An arginine on one of the target's strands sits amid a leucine, a tryptophan and acidic loop residues, and an antibody Fv is built around this patch. The target is a DUF551 domain-containing protein from Pontibacter, possibly just one domain of it.

Target sequence: MNKEWIPSSEQLPELRQNILATIDEHGHPTVVACWYVGDNRIKMDSSPNAKTYDFSIVKAWIPFPKPYMELEPK

Starting design: VH: QVQLQESGPGLVKPSQTLSLSCTVSGGSITTSGLYWSWIRQYPGKGLEWIGYISYSGRTRYNPSLKSRITISQHTSENQFSLKLNSVTVADTAVYYCARLNNGEDDTFGFDIWGQGTMVTVSS VL: QSVLTQPPSASGSPGQSVTISCTGTSSDIGYIDYVSWYQHHPGKAPKLIISEVSNRPSGVPDRFSGSKSGNTASLTVSGLQAEDEAEYYCSSLTYTNVFVFGGGTKLTVL

All structures and binding effects here are computed, not measured. H: and L: mark the binder's heavy and light chains, target residues have no prefix, and numbering runs sequentially along each chain. Each candidate is made from, and compared with, the incumbent, the best design so far.

At the outset, H:F108, L:Y34 and L:L93 lie against that arginine, R16. H:Y35, H:Y52 and H:F108 cover L15, while H:R58 and H:R60 pair with E14.

Does H:Y35R + L:Y34W compromise recognition of the target? No, predicted recognition improves, and both substitutions are carried forward. In CDR-H1, H:R35 keeps the tyrosine's contact with L15 and adds a salt bridge to D39. In CDR-L1, L:W34 still rests against R16 and W35 and gains a hydrogen bond to the R16 backbone. Nearby, H:N102 replaces H:S32 as a hydrogen-bond partner of D39, and H:R58 loses its bonds to the target backbone. Either substitution could be helping.

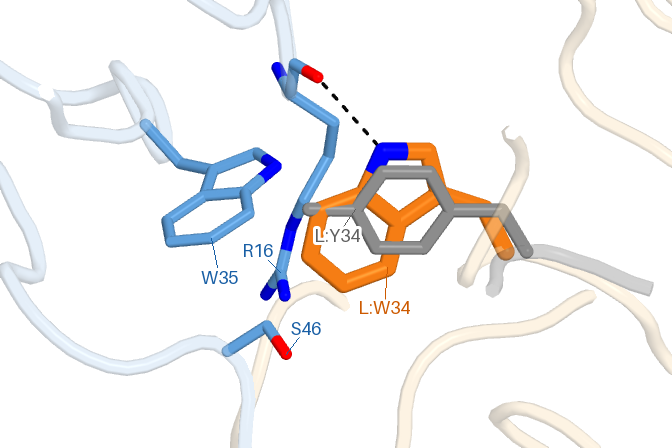
L:Y34W beside R16, W35 and S46, with the old side chain gray, the new one orange and target residues blue. In every panel, a dashed line is a polar contact in that particular model; only those that persist from model to model count as bonds in the text.

How does H:R60F + H:N101K affect the thermodynamic favourability of binding? It is predicted to fall sharply, and no reliable pose emerges. Phenylalanine cannot supply the salt bridge that H:R60 makes from CDR-H2 to E14, a plausible cause. However, the lysine also adds charge in CDR-H3, where H:N101 has no stable target contact, so the blame is uncertain.

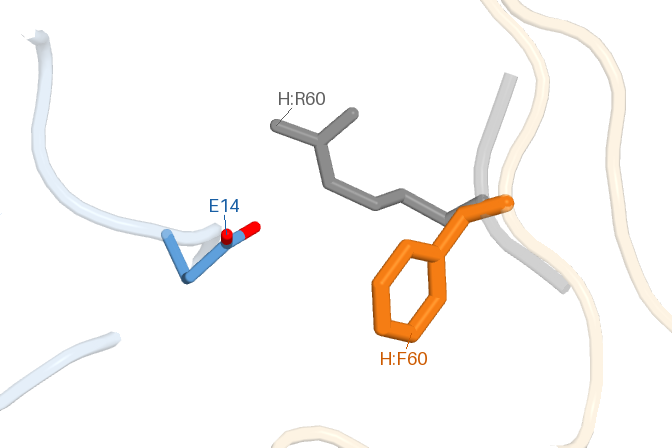
H:R60F beside target E14.

Relative to the incumbent, is H:F108L a tighter or a looser binder? Far looser in the prediction, with no dependable pose. From CDR-H3, H:F108 presses against both L15 and R16. Leucine is also hydrophobic, but it is smaller and lacks a flat face, which suggests that this spot needs the shape of the ring.

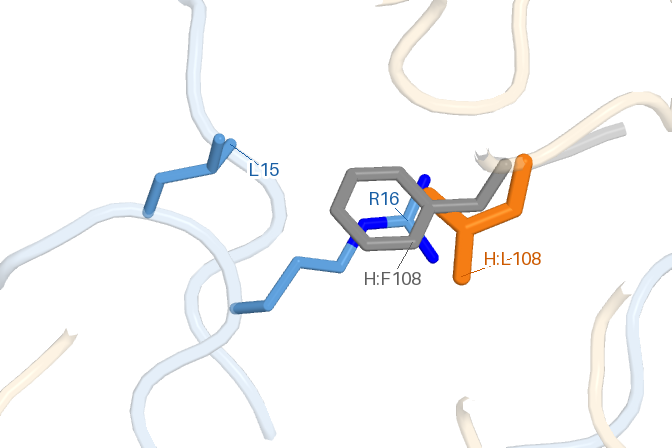
H:F108L near L15 and R16, with the candidate laid onto the earlier design's pose.

Could H:L34Y + H:R58I boost binding? Yes, a boost is predicted, and this candidate becomes the incumbent. Neither H:L34 nor its replacement in CDR-H1 makes lasting contact with the target. In CDR-H2, H:R58 by now only grazes L12, and isoleucine has no regular partner. The contacts do not explain the gain.

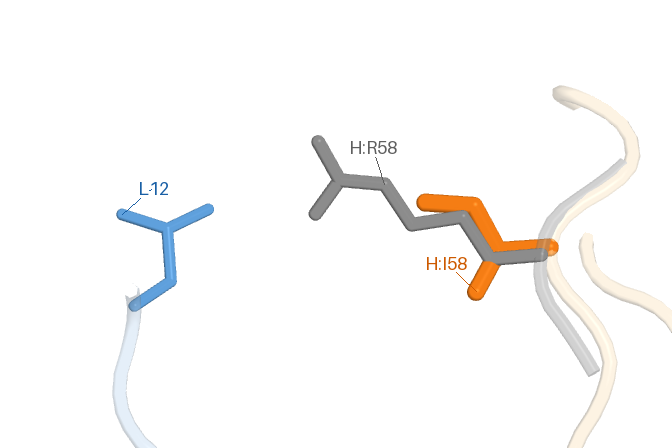
H:R58I near target L12.

Could you tell me whether L:Y31F + L:Y95P loses or gains affinity? It loses a great deal of predicted affinity. L:Y31 in CDR-L1 leans on P67, while L:Y95 in CDR-L3 lies along K66 and hydrogen-bonds to the F64 backbone. Neither replacement holds a target contact. The pose shifts, H:D106 leaves P48 and N49, and L:S27 loses its bond to K66. The tyrosines seem to anchor this edge, though their separate roles are unresolved.

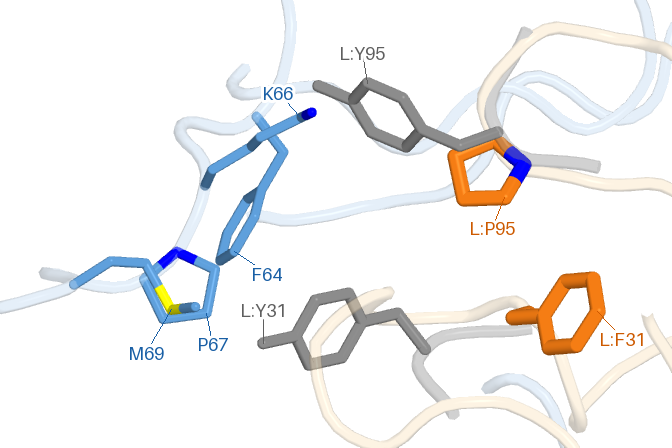
L:Y31F + L:Y95P near F64, K66, P67 and M69.

Is H:Y52R + L:Y95G a stronger binder than the incumbent? No, it is modelled as much weaker, and its placement is uncertain. A charged chain replaces the CDR-H2 ring that covers hydrophobic L15, and glycine removes the side chain that meets F64 and K66. Either loss could be responsible.

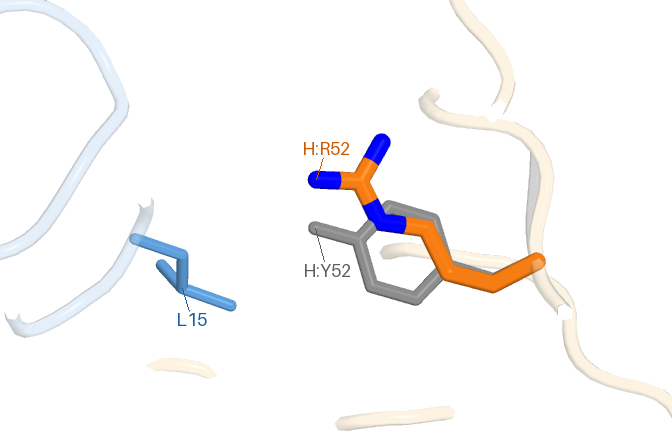
H:Y52R near L15, with the candidate superimposed on the earlier design's pose.

Does H:N102Q + H:F108M compromise recognition? Yes, predicted recognition suffers badly, with no trustworthy pose. In CDR-H3, H:N102 hydrogen-bonds to R16, D39 and the V37 backbone, an arrangement that a longer amide might not fit. Yet methionine also removes the ring over L15 and R16. Since H:F108L alone is so costly, the glutamine cannot be judged here.

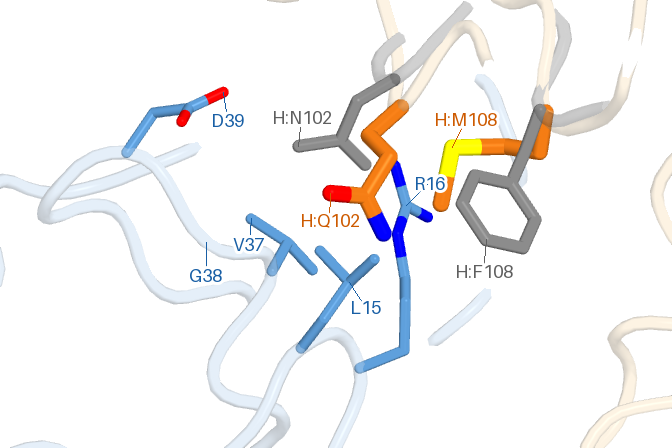
H:N102Q + H:F108M near L15, R16, V37 and D39, with the candidate laid onto the earlier design's pose.

What does H:R60F + L:W34F do to the favourability of binding? The computed favourability drops steeply, and the binder finds no convincing position. The salt bridge to E14 is again given up. Phenylalanine also lacks the indole NH and breadth of L:W34, which bonds to the R16 backbone and spans R16, W35 and S46. Both changes may contribute.

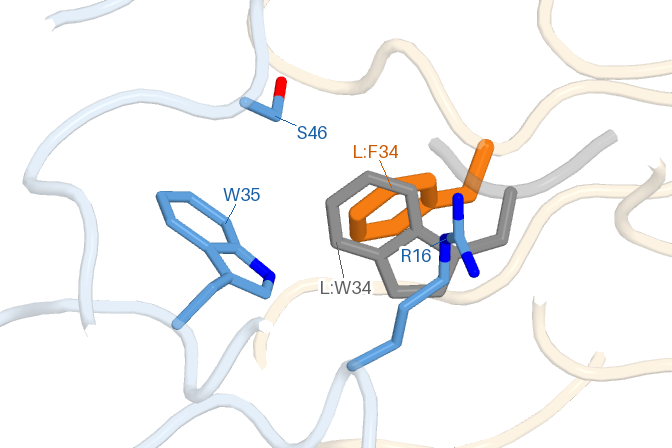
L:W34F beside R16, W35 and S46.

Is H:R60Y a tighter or a looser binder than the incumbent? Looser, by prediction. Tyrosine still touches E14, but the salt bridge is gone. This lone substitution suggests that the glutamate is better served by a positive charge than by a ring, in keeping with both candidates carrying H:R60F.

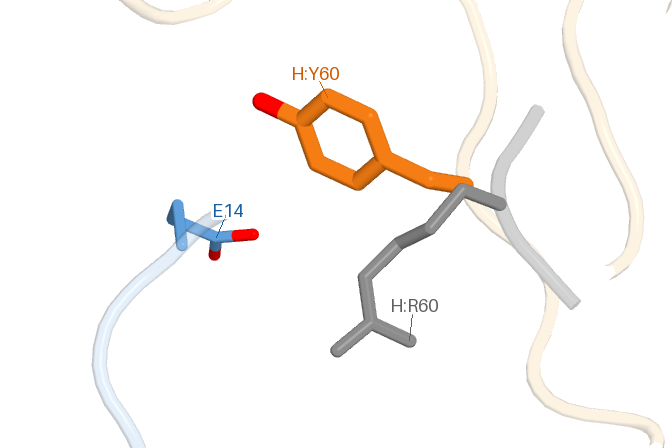
H:R60Y beside target E14.

Could L:W34Y boost binding? No, it is expected to reduce it. The restored tyrosine keeps the contact with R16 and the bond to its backbone, but no longer reaches W35 or S46. L:D33 also loses its hydrogen bond to S46, and L:L93 its contact with L15. Tryptophan's advantage therefore appears to lie in its broader surface.

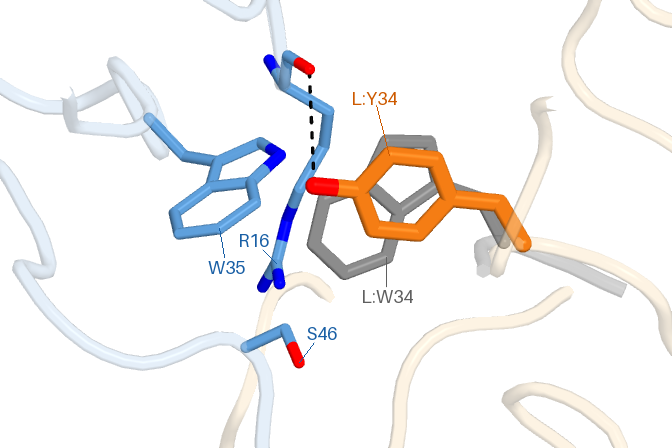
L:W34Y beside R16, W35 and S46.

Would you say that L:I32M loses or gains affinity? It gains predicted affinity and takes over as the incumbent. In CDR-L1, L:I32 has no consistent target contact, whereas methionine settles against W35. Its longer, unbranched chain probably reaches an aromatic surface that isoleucine cannot, and sulfur generally sits well against such rings.

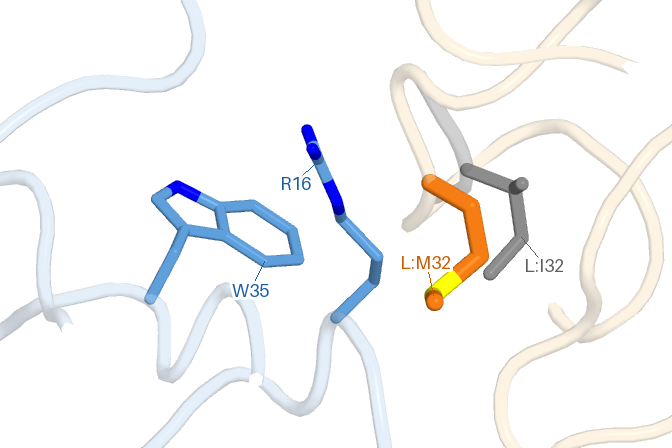
L:I32M near R16 and W35.

Is H:F108N + L:N97K a stronger binder than the incumbent? No, it is predicted to be far weaker, and no pose is well supported. A small polar amide replaces the ring on L15 and R16. In CDR-L3, lysine replaces an asparagine that touches E14 and hydrogen-bonds to the L15 backbone. The nearby glutamate might seem to welcome lysine, but losing H:F108 could mask any such effect.

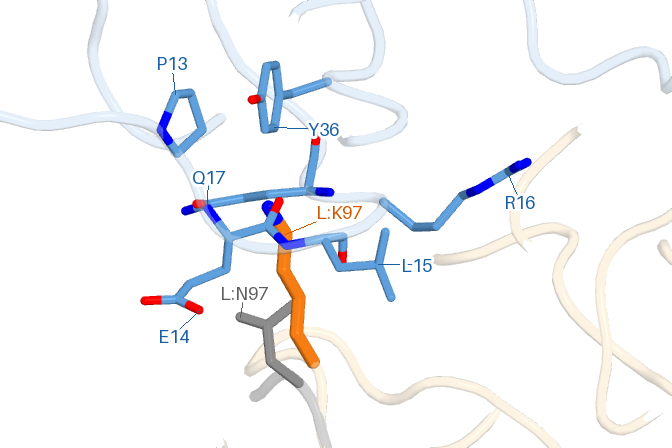
L:N97K near E14, L15, R16 and Q17, with the candidate placed on the earlier design's pose.

Does H:G103A compromise recognition? No, modelled recognition improves, and the alanine is kept. This CDR-H3 position only brushes the target, at R16 as glycine and at R41 as alanine. Its neighbour H:E104 now rests against R41, while H:D106 leaves P48 and N49. Alanine may steady the loop in a useful shape, but this exchange of contacts does not establish the cause.

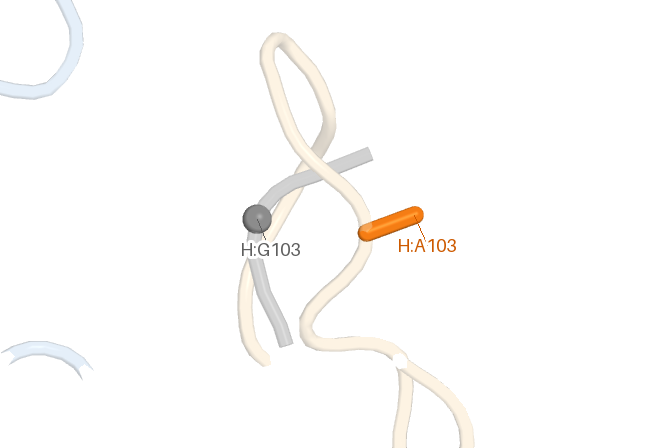
H:G103A, with the old binder laid onto the new pose and no target residue close enough to be drawn.

How is the favourability of binding affected by H:L100V + L:N55F? It goes down in the prediction. In CDR-H3, the shorter valine gives up the faint contact of H:L100 with L15. In CDR-L2, phenylalanine lies against P48 just as asparagine does, gaining no new partner. These modest differences do not reveal which substitution is costly.

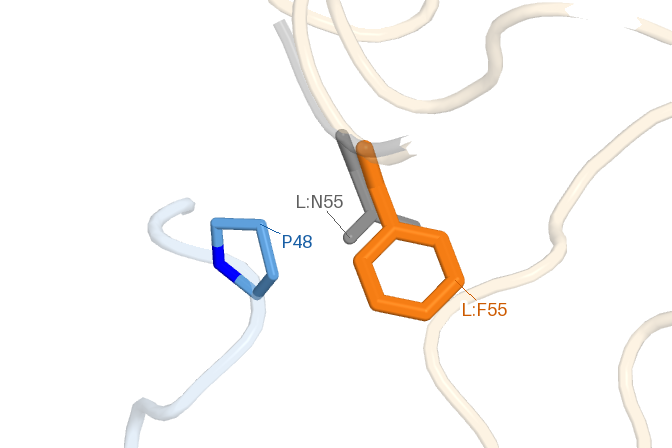
L:N55F beside target P48.

Relative to the incumbent, is L:D33L tighter or looser? It is computed to be much looser. In CDR-L1, L:D33 nestles against S46 and hydrogen-bonds to it, while leucine makes no persistent target contact. The two side chains are similar in size, so the likely problem is that leucine offers the serine no polar partner.

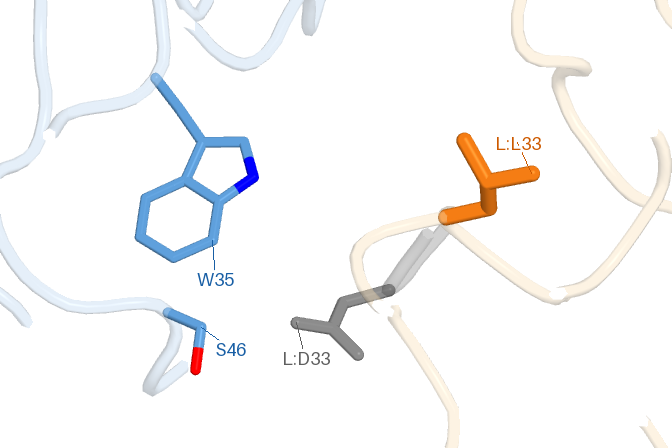
L:D33L near W35 and S46.

Could H:Y55A + H:F108I boost binding? No, predicted binding falls greatly, and the pose cannot be assigned with confidence. Alanine removes the CDR-H2 tyrosine that lies against D39 and hydrogen-bonds to it. Isoleucine is another non-aromatic replacement over L15 and R16, which may be enough to explain the result, leaving the importance of H:Y55 open.

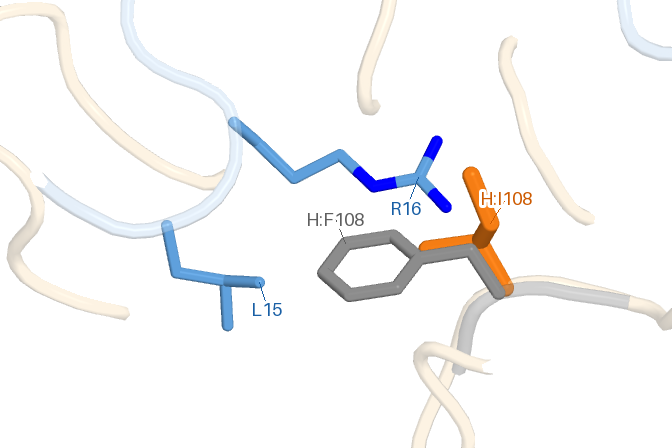
H:F108I near L15 and R16, with the candidate laid onto the earlier design's pose.

The best design overall carries H:L34Y + H:Y35R + H:R58I + H:G103A + L:I32M + L:Y34W. It is predicted to bind far better than the starting design, with a confidently modelled interface.

Final design: VH: QVQLQESGPGLVKPSQTLSLSCTVSGGSITTSGYRWSWIRQYPGKGLEWIGYISYSGITRYNPSLKSRITISQHTSENQFSLKLNSVTVADTAVYYCARLNNAEDDTFGFDIWGQGTMVTVSS VL: QSVLTQPPSASGSPGQSVTISCTGTSSDIGYMDWVSWYQHHPGKAPKLIISEVSNRPSGVPDRFSGSKSGNTASLTVSGLQAEDEAEYYCSSLTYTNVFVFGGGTKLTVL

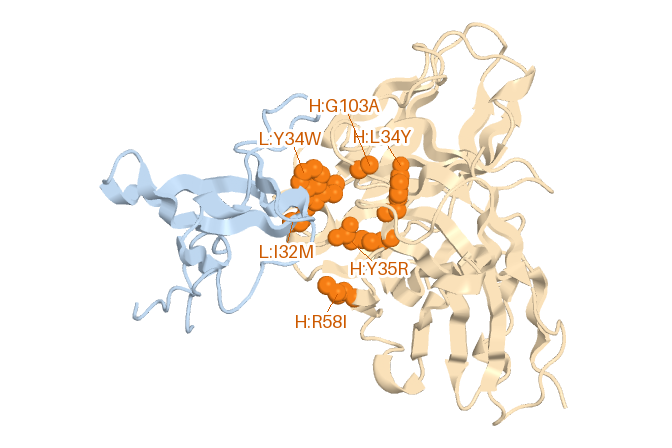
The final complex, with the target pale blue, the binder pale orange and side chains that differ from the start as orange spheres.

The predictions favor broad rings around L15 and R16. Phenylalanine at H:108 covers both, and every candidate replacing it fares far worse. Tryptophan at L:34 extends the cover from R16 to W35 and S46, and methionine at L:32 adds to the contact with W35. H:Y52 and L:L93 help complete this centre, while L:E52 offers R16 a salt bridge.

Around it, the predictions favor matched polar partners, most clearly arginine at H:60 for E14 and aspartate at L:33 for S46. The best design also meets D39 with H:R35, H:Y55 and H:N102, the L15 backbone with L:N97, and the F64 to P67 loop with L:Y31 and L:Y95, although none of these is tested alone. Alanine is preferred to glycine at H:103.

The changes to avoid, on these predictions, are shrinking the central rings, removing both tyrosines at the loop edge, and trading a salt bridge or hydrogen bond for bulk. The room for improvement seems to lie in extending existing contacts and in adjusting positions that make little contact with the target.